Swapping side chains on a nanobody against an Aeromonas LSM domain-containing protein

The target was an LSM domain-containing protein from Aeromonas: MASEHEIRSMIGKRVMLEKKSGAKFFGTLLSFQKERNRVTLGNLTIINKSGGITSTTEKRYFNADSKITPEIA

The starting binder was this nanobody, numbered sequentially along its chain: QVQLVESGGGLVQPGGSLRLSCAASGSDFRYADMGWYRQAPGKQRELVAHIDPDGQTVYADSVKGRFTISRDNAKNTVYLQMNSLKPEDTAVYYCNETVEDDDDDDDYGTGSLESWGQGTQVTVSS

Folding the sequences together gives this model.
């Protein structure tokens, strides 16, 4: 899991967020709110565990303790 | 019910300035992520600027150094100060609000609810 410092260093950049289900969310990290255990991603591309791909412009909240890494490792 | 009303758009010459406002009602504005998006004819809607409840901001590269997003939680209002305007900034500008929803977490994200204003036209032309 990324530290608070690592998450804040990715604000404004493209990230990959992976849920335990294997679903992957590629988006711009717009916000990290530690007290709410929340990150905000926008301009999302979603790859479900079956490999299906969906793109959206919606902003969505995610739990901040999810696996979050730069989109390009 | 959330309502977002944009104002401040208009016609301006290159190099000019405008200040957009977006007044929110019916929402928990203090806890909302706010943003400005724009859409020019024939183009996809794009993020211009984002501000979270703590004042953290993100800007599109094309507007960094020229545009400033800010919020006034006492007035439930978000602003976009646009300086050094260029013809390529011509677009309809939309206010966006994202708040937490009561829904459980799912494969598409934590429960969140987005709302959009009707837009205000900005035209930068000689």
């Amino acid at each position: 899991m990324a530290s608070e410092h690592e998450i804040r260093s990715m604000i404004g950049k493209r990230v990959m967020l992976e849920k335990k289900s294997g679903a992957k969310f590629f988006g711009t990290l717009l916000s990290f709110q530690k007290e709410r255990n929340r990150v905000t991603l926008g301009n999302l591309t979603i790859i479900n565990k079956s490999g299906g791909i969906t793109s959206t412009t919606e902003k969505r909240y995610f739990n901040a303790d999810s696996k979050i890494t730069p989109e390009i490792a | 019910q959330v309502q977002l009303v944009e104002s401040g758009g208009g016609l301006v010459q290159p190099g000019g300035s405008l200040r957009l406002s977006c007044a929110a009602s019916g929402s928990d504005f203090r806890y909302a992520d706010m943003g400005w998006y724009r859409q020019a004819p024939g183009k996809q809607r794009e993020l211009v600027a984002h501000i979270d409840p703590d004042g953290q901001t993100v800007y599109a590269d094309s507007v960094k150094g020229r545009f400033t997003i800010s919020r006034d939680n006492a007035k439930n209002t978000v602003y976009l100060q646009m300086n050094s305007l260029k013809p390529e900034d011509t677009a309809v500008y939309y206010c966006n609000e994202t708040v937490e929803d009561d829904d459980d977490d799912d494969d598409y994200g934590t429960g969140s609810l987005e709302s959009w204003g009707q837009g205000t036209q900005v035209t930068v032309s000689s």

Every structure and every effect on binding here was predicted by computer, not measured.

We began with V99P and E114N, both in the binder's CDR3. Val99 only grazed the target's Tyr61. Glu114 lay against the target's Glu58 and Lys59 and hydrogen-bonded to the Lys59 backbone. Predicted affinity after these swaps turned out much higher, and the mutant became the incumbent, the design to build on and beat. The pose shifted, Asn114 hydrogen-bonded to Glu58, and Pro99 stayed peripheral. Removing a negative charge beside Glu58 probably helped, though proline may also have stiffened the loop.

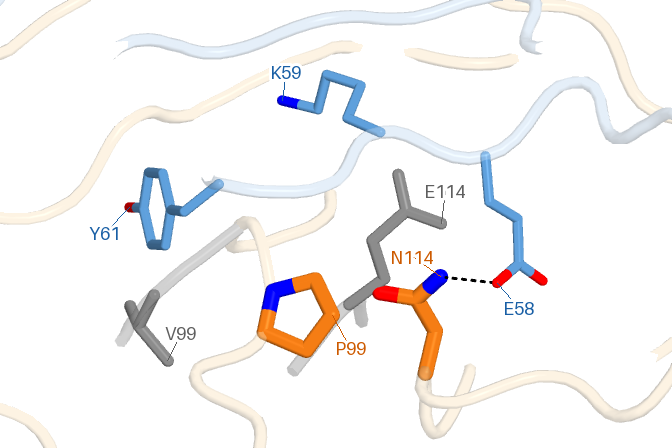
E114N and V99P near the target's Glu58, Lys59 and Tyr61, with old side chains gray, new ones orange and target residues blue. Throughout, dashed lines are the polar contacts of just the one model drawn; the description keeps to bonds found in a majority of the models.

Next came Y31S in CDR1 and T98Y in CDR3. Tyr31 rested on the target's Arg36, its backbone bonding to Arg38, while Thr98 lay along target residues Lys59 to Tyr61 and hydrogen-bonded to Lys59. Set against the incumbent, this mutant's predicted binding was far inferior. The binder's new serine kept the backbone bond but lost Arg36, and Tyr98 gave up the Lys59 bond. Either loss could have mattered.

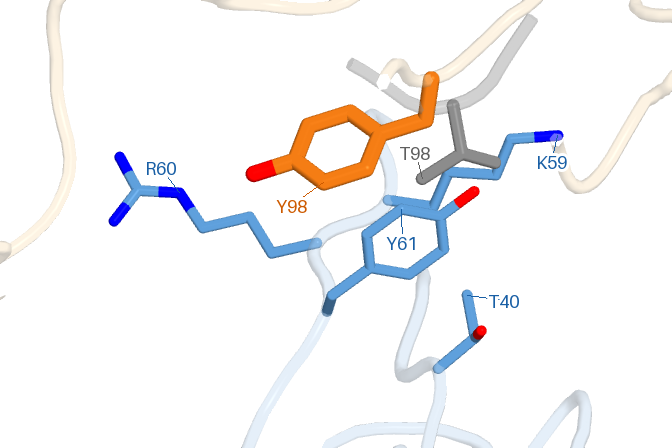
T98Y beside the target's Lys59, Arg60 and Tyr61.

T98W replaced the same threonine, together with E100I, which removed a glutamate salt-bridged to the target's Arg38 and touching Tyr61. Predicted affinity was greatly diminished, and the model could not place the binder reliably. A bulky ring and a missing counter-charge were both plausible causes.

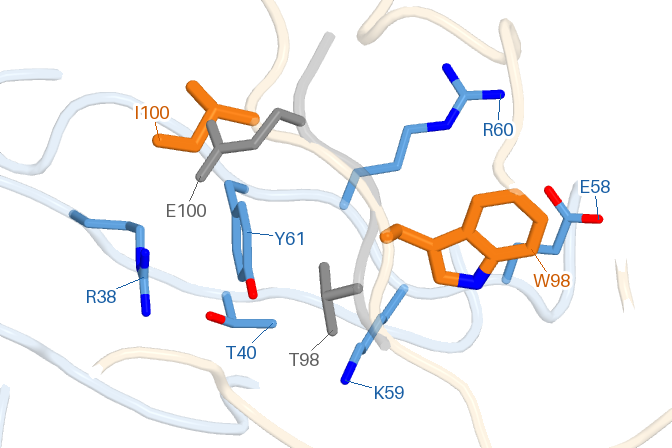
T98W and E100I with the target's Arg38, Lys59 and Tyr61.

We then had A32N in CDR1 and Q56G in CDR2. Ala32 just brushed the target's Tyr61, and Gln56 leaned on its Ile11. This mutant showed a predicted gain in affinity and became the incumbent. Asn32 only skimmed Arg38 and Tyr61, and Gly56 made no lasting contact, so the new side chains did not explain the gain. Elsewhere, the binder's Asn96 recovered a hydrogen bond to the target's Lys59.

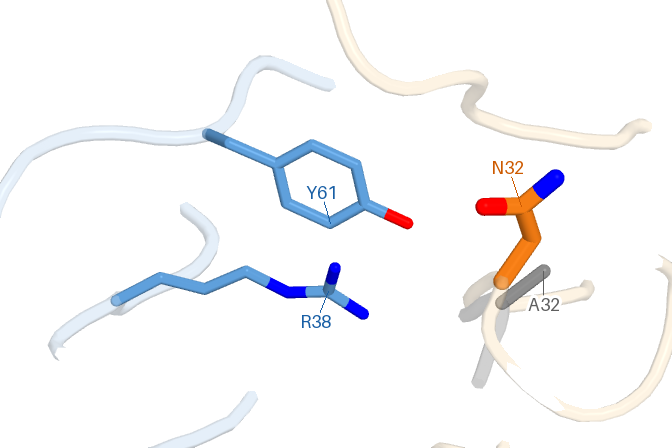
A32N near the target's Arg38 and Tyr61.

D103L and D105Y altered the acidic run in CDR3, where Asp103 had no regular partner and Asp105 grazed the target's Lys19. Introducing them sharply lowered predicted affinity. Yet Leu103 settled against the target's Tyr61, Phe62 and Asn63, and both new residues made backbone hydrogen bonds with Lys19. Added contact did not account for the result; perhaps the lost negative charge mattered on this basic surface.

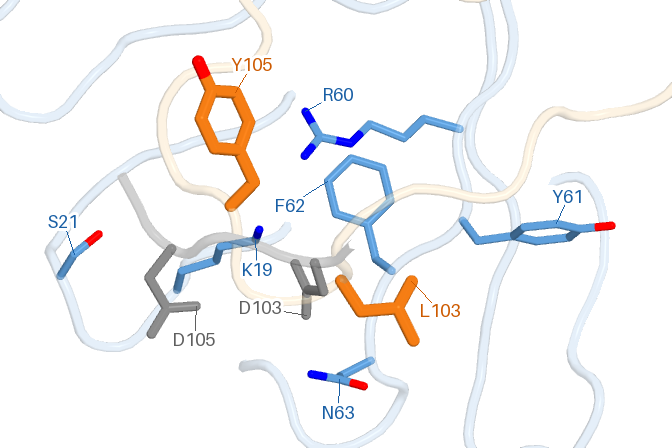
D103L and D105Y with the target's Lys19, Tyr61, Phe62 and Asn63.

Y108F and N114Y were also in CDR3. Tyr108 sat on the target's Ala23, Ile46, Asn48 and Lys49, and Asn114 touched Glu58 and bonded to the Lys59 backbone. Modelled affinity came out much lower. Tyr114 kept those contacts, but Phe108 moved toward the target's Leu44, Thr56 and Arg60, and the binder's Asp33 lost its salt bridge to Arg38. The damage may therefore have spread well beyond the swapped positions.

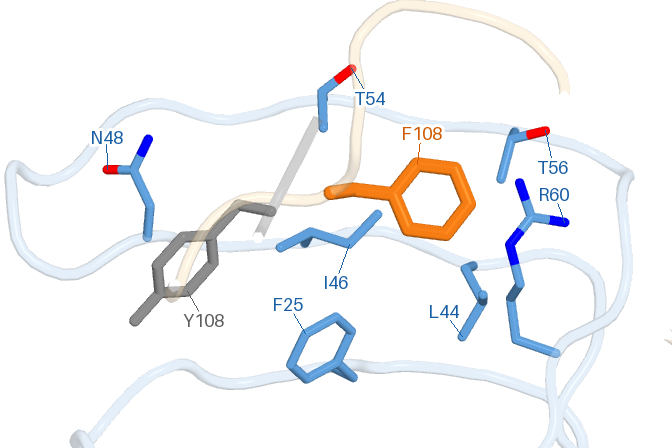
Y108F among the target's Leu44, Ile46, Asn48, Thr56 and Arg60.

Y31L and N114G changed the tyrosine on the target's Arg36 and the asparagine beside its Glu58. Compared with the incumbent, binding was predicted to be far weaker. Leu31 preserved the tyrosine's contacts, whereas Gly114 let go of the target. That suggested position 114 as the culprit, although leucine also lacks the aromatic face that suits an arginine.

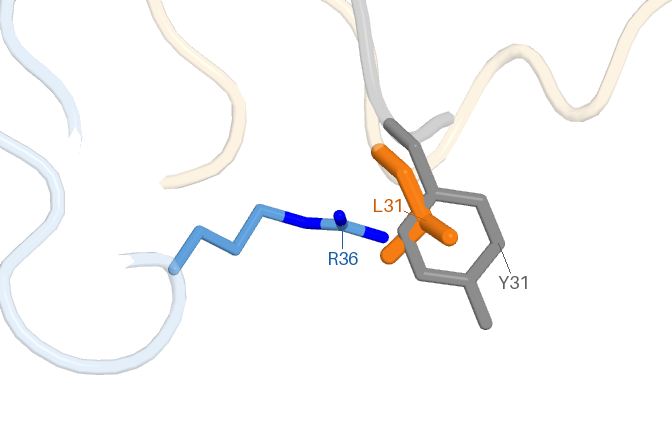
Y31L against the target's Arg36.

N32W and P99L changed two binder residues that scarcely reached the target, Asn32 near its Arg38 and Tyr61, and Pro99 near Tyr61. Predicted affinity fell far below the incumbent's, and no dependable pose emerged. Such lightly engaged residues may still shape their loops, or leave little room for larger replacements.

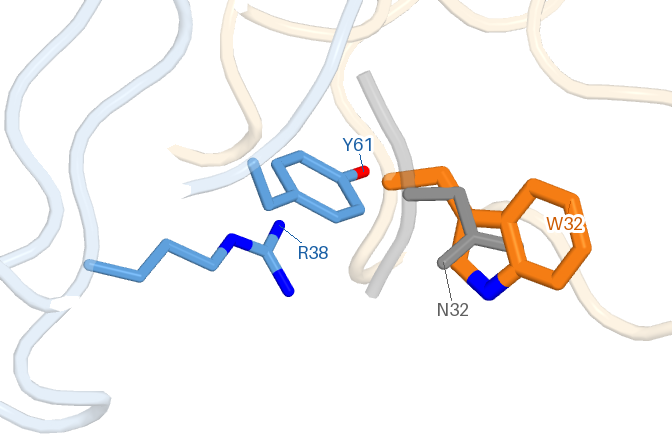
N32W, laid onto the earlier design's pose, near the target's Arg38 and Tyr61.

Then came T98E and D106A. Thr98 now lay against the target's Lys59 and Tyr61, with a backbone hydrogen bond to the latter, and Asp106 brushed its Ser21. The prediction was a large loss in affinity, with the binder's placement uncertain. A nearby lysine was apparently no guarantee that glutamate would fit, though the lost aspartate may have contributed.

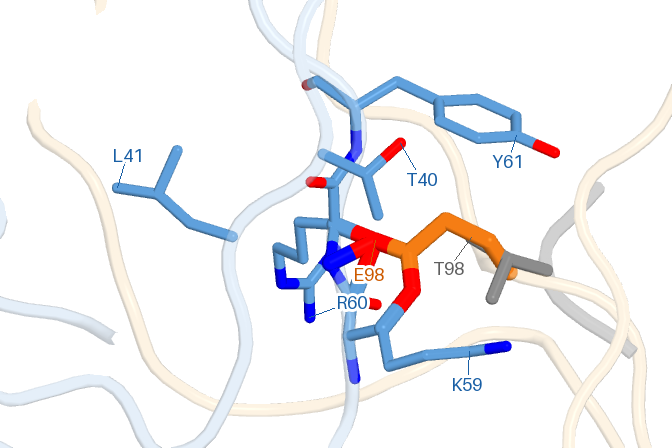
T98E with the target's Thr40, Lys59, Arg60 and Tyr61.

N32D and D105T added a negative charge in CDR1 and removed one in CDR3. Asn32 had been skimming the target's Arg38 and Tyr61, and Asp105 its Lys19. Introducing the pair lowered predicted affinity. Asp32 formed no salt bridge with Arg38, Thr105 had no stable contact, and the binder's Tyr108 left the target's Ile46. The charge seemed to gain nothing in its new position.

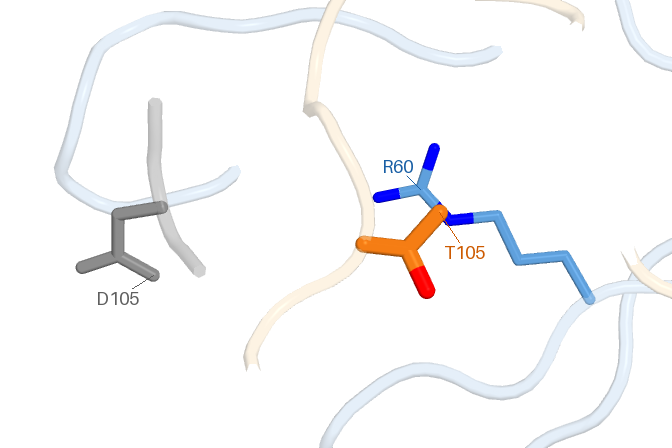
D105T near the target's Arg60, with the old binder laid onto the new pose.

H50Q was paired with D105A, another swap of the aspartate near the target's Lys19. His50, in CDR2, nestled against the target's Leu30, Thr40 and Lys59 and hydrogen-bonded to that lysine. Computed affinity turned out much lower, with no trustworthy pose. Glutamine can form hydrogen bonds but may not replace a ring's packing; the alanine's share was unknown.

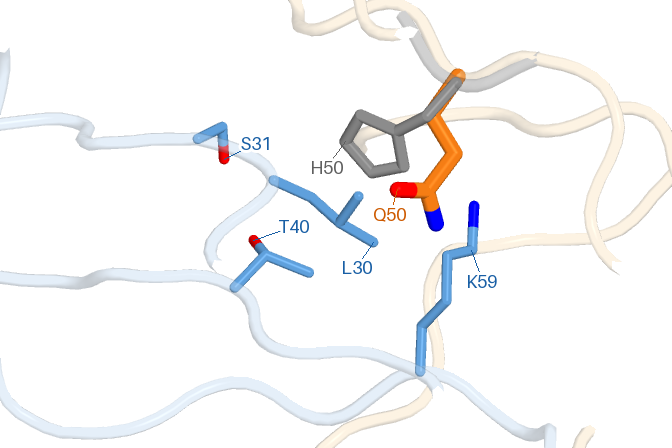
H50Q, laid onto the earlier design's pose, with the target's Leu30, Thr40 and Lys59.

Y31I and D33M both fell in CDR1. Tyr31 covered the target's Arg36, while Asp33 salt-bridged to Arg38, hydrogen-bonded to the target's Ser31 and Thr40, and held Tyr61 through packing and a backbone bond. Against the incumbent, predicted binding was far inferior, and the complex could not be modelled with confidence. Methionine cannot reproduce that carboxylate network, making it the likelier cause.

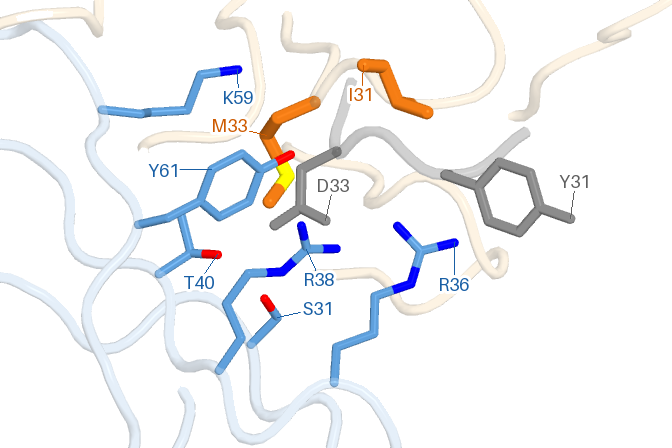
D33M and Y31I with the target's Ser31, Arg36, Arg38, Thr40 and Tyr61.

Next were M34Y in CDR1 and D104E in CDR3. Met34 made a backbone hydrogen bond with the target's Lys59, and Asp104 lightly touched its Lys19 and Arg60. Predicted affinity was greatly reduced. Tyr34 lost that bond, Glu104 found no steady partner, and the binder's Asn96 also released Lys59. Position 34 usually points into a nanobody's core, so tyrosine may have distorted the loop from within.

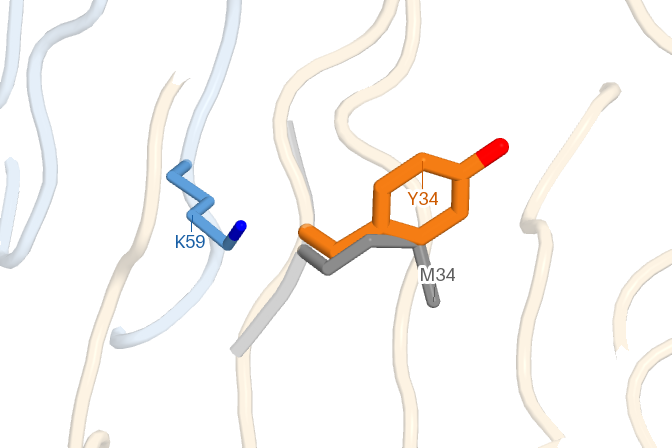
M34Y near the target's Lys59.

T98L and N114T revisited the threonine on the target's Lys59 and Tyr61 and the asparagine on its Glu58. This mutant gave a predicted loss in affinity. Leu98 kept the threonine's contacts and added Arg60, but Thr114 barely reached Glu58, and the binder's Trp116 lost its hydrogen bond to that glutamate. A looser hold there was a plausible reason.

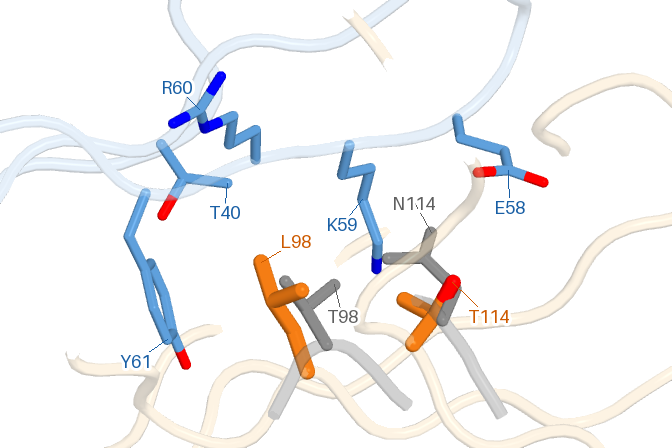
T98L and N114T along the target's Glu58, Lys59, Arg60 and Tyr61.

P53L and L113A followed. Pro53, in CDR2, rested on the target's Gln33, and Leu113, in CDR3, grazed its Glu58. Introducing these swaps cut predicted affinity steeply. Leu53 reached Arg36 as well as Gln33, and Ala113 lost touch with the target. The binder's Asp33 traded its Arg38 salt bridge for a hydrogen bond to Gln33, probably a poor exchange.

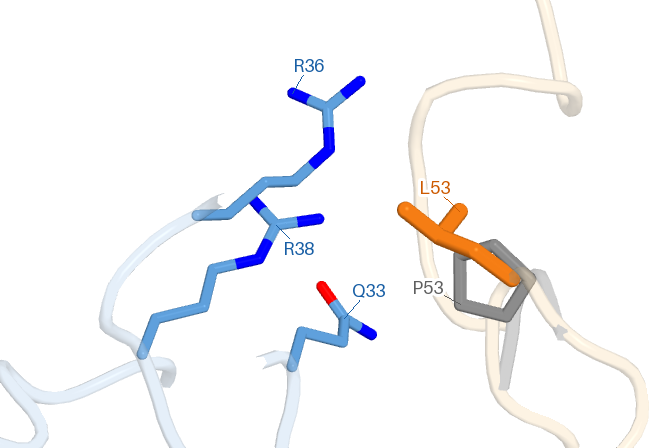
P53L with the target's Gln33, Arg36 and Arg38.

D33P and N96R replaced the aspartate paired with the target's Arg38 and the CDR3 asparagine bonded to its Lys59. Predicted affinity proved much lower, and no reliable pose was found. Proline has neither a carboxylate nor a backbone NH, and arginine would bring a positive charge toward Lys59, so either could have been responsible.

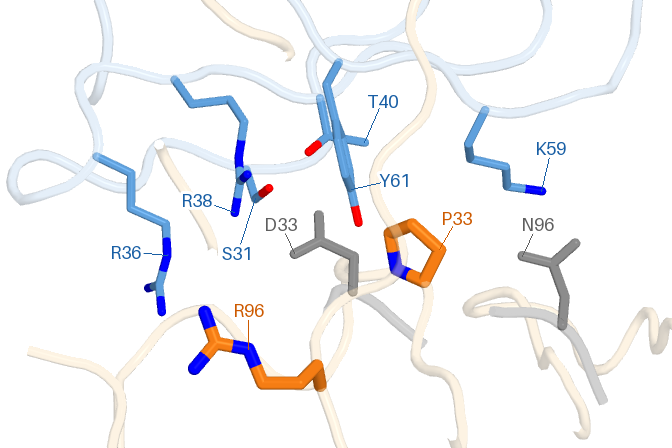
D33P and N96R with the target's Ser31, Arg38, Thr40 and Lys59.

D104E was then tried with L113Y. Asp104 had only glancing contact with the target's Lys19 and Arg60, as did Leu113 with its Glu58. Set against the incumbent, this mutant's predicted binding was superior, and it took over. Tyr113 lay against Arg60 and made a backbone hydrogen bond with Glu58. The binder's Asp106 gained a backbone bond with Arg60, and its Asp107 engaged the target's Lys19 and Ser21. Since Glu104 stayed marginal and had also appeared in a losing mutant, tyrosine was the likelier contributor, though it was never tested alone.

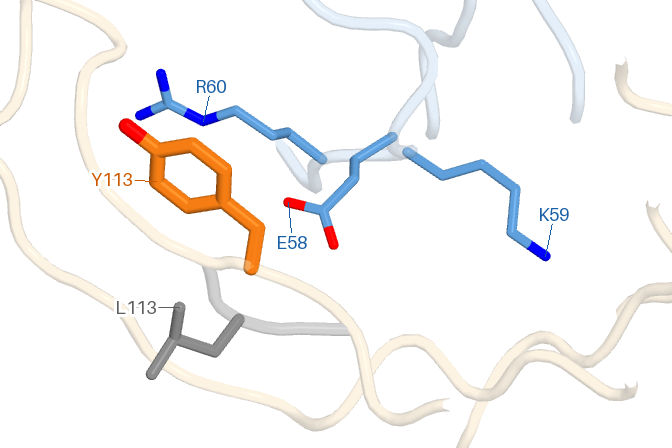
L113Y beside the target's Glu58, Lys59 and Arg60.

N32S and Y108W changed the asparagine skimming the target's Arg38 and Tyr61, and the tyrosine that now sat on its Asn48 with a backbone bond to Thr54. Predicted affinity dropped far below the incumbent's. Ser32 remained peripheral, while Trp108 lay on Ile46 and Thr54 without that bond, and the binder's Tyr37 lost hold of the target's Thr57. The different ring may have repositioned CDR3.

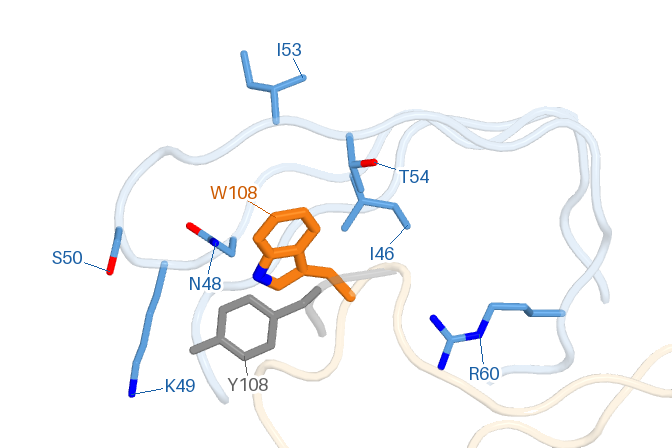
Y108W among the target's Ile46, Asn48 and Thr54.

The best design overall carried A32N, Q56G, V99P, D104E, L113Y and E114N. It had a confidently modelled interface and was predicted to bind far better than the starting nanobody. Its sequence was: QVQLVESGGGLVQPGGSLRLSCAASGSDFRYNDMGWYRQAPGKQRELVAHIDPDGGTVYADSVKGRFTISRDNAKNTVYLQMNSLKPEDTAVYYCNETPEDDDEDDDYGTGSYNSWGQGTQVTVSS

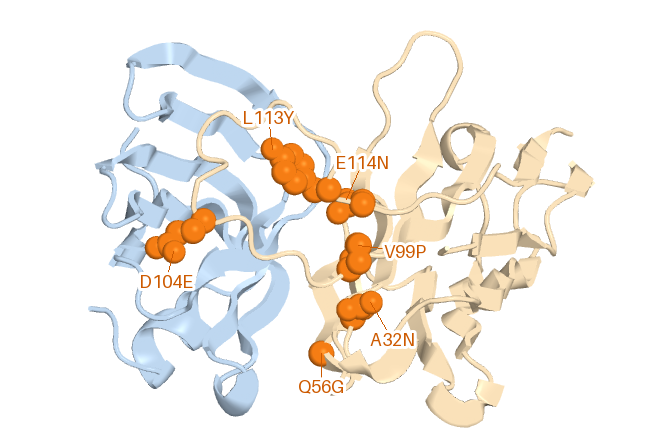
The final complex, with the target pale blue, the binder pale orange and side chains differing from the start as orange spheres.

So what did this target want? Because swaps came in pairs, each preference is an inference. The predictions favored acidic residues facing its basic ones: the binder's Asp33 at Arg38, Glu100 at Arg36 and Arg38, and Asp107 at Lys19. They favored binder rings at Tyr31 against Arg36, His50 against Leu30 and Lys59, Tyr108 against Asn48, and Tyr113 against Arg60. Along the target's stretch from Glu58 to Tyr61, they favored compact, neutral, polar side chains, namely the binder's Asn96, Thr98 and Asn114, with Met34 supplying a backbone bond.

The predictions argued against an acid at binder position 114 beside the target's Glu58, larger residues at 98, and bulk at 32 or 34. They also disfavored stripping charge from the acidic CDR3 run or disturbing the salt bridge between the binder's Asp33 and the target's Arg38. Extra hydrophobic contact was no dependable route to higher predicted affinity when it came at the expense of these polar pairings.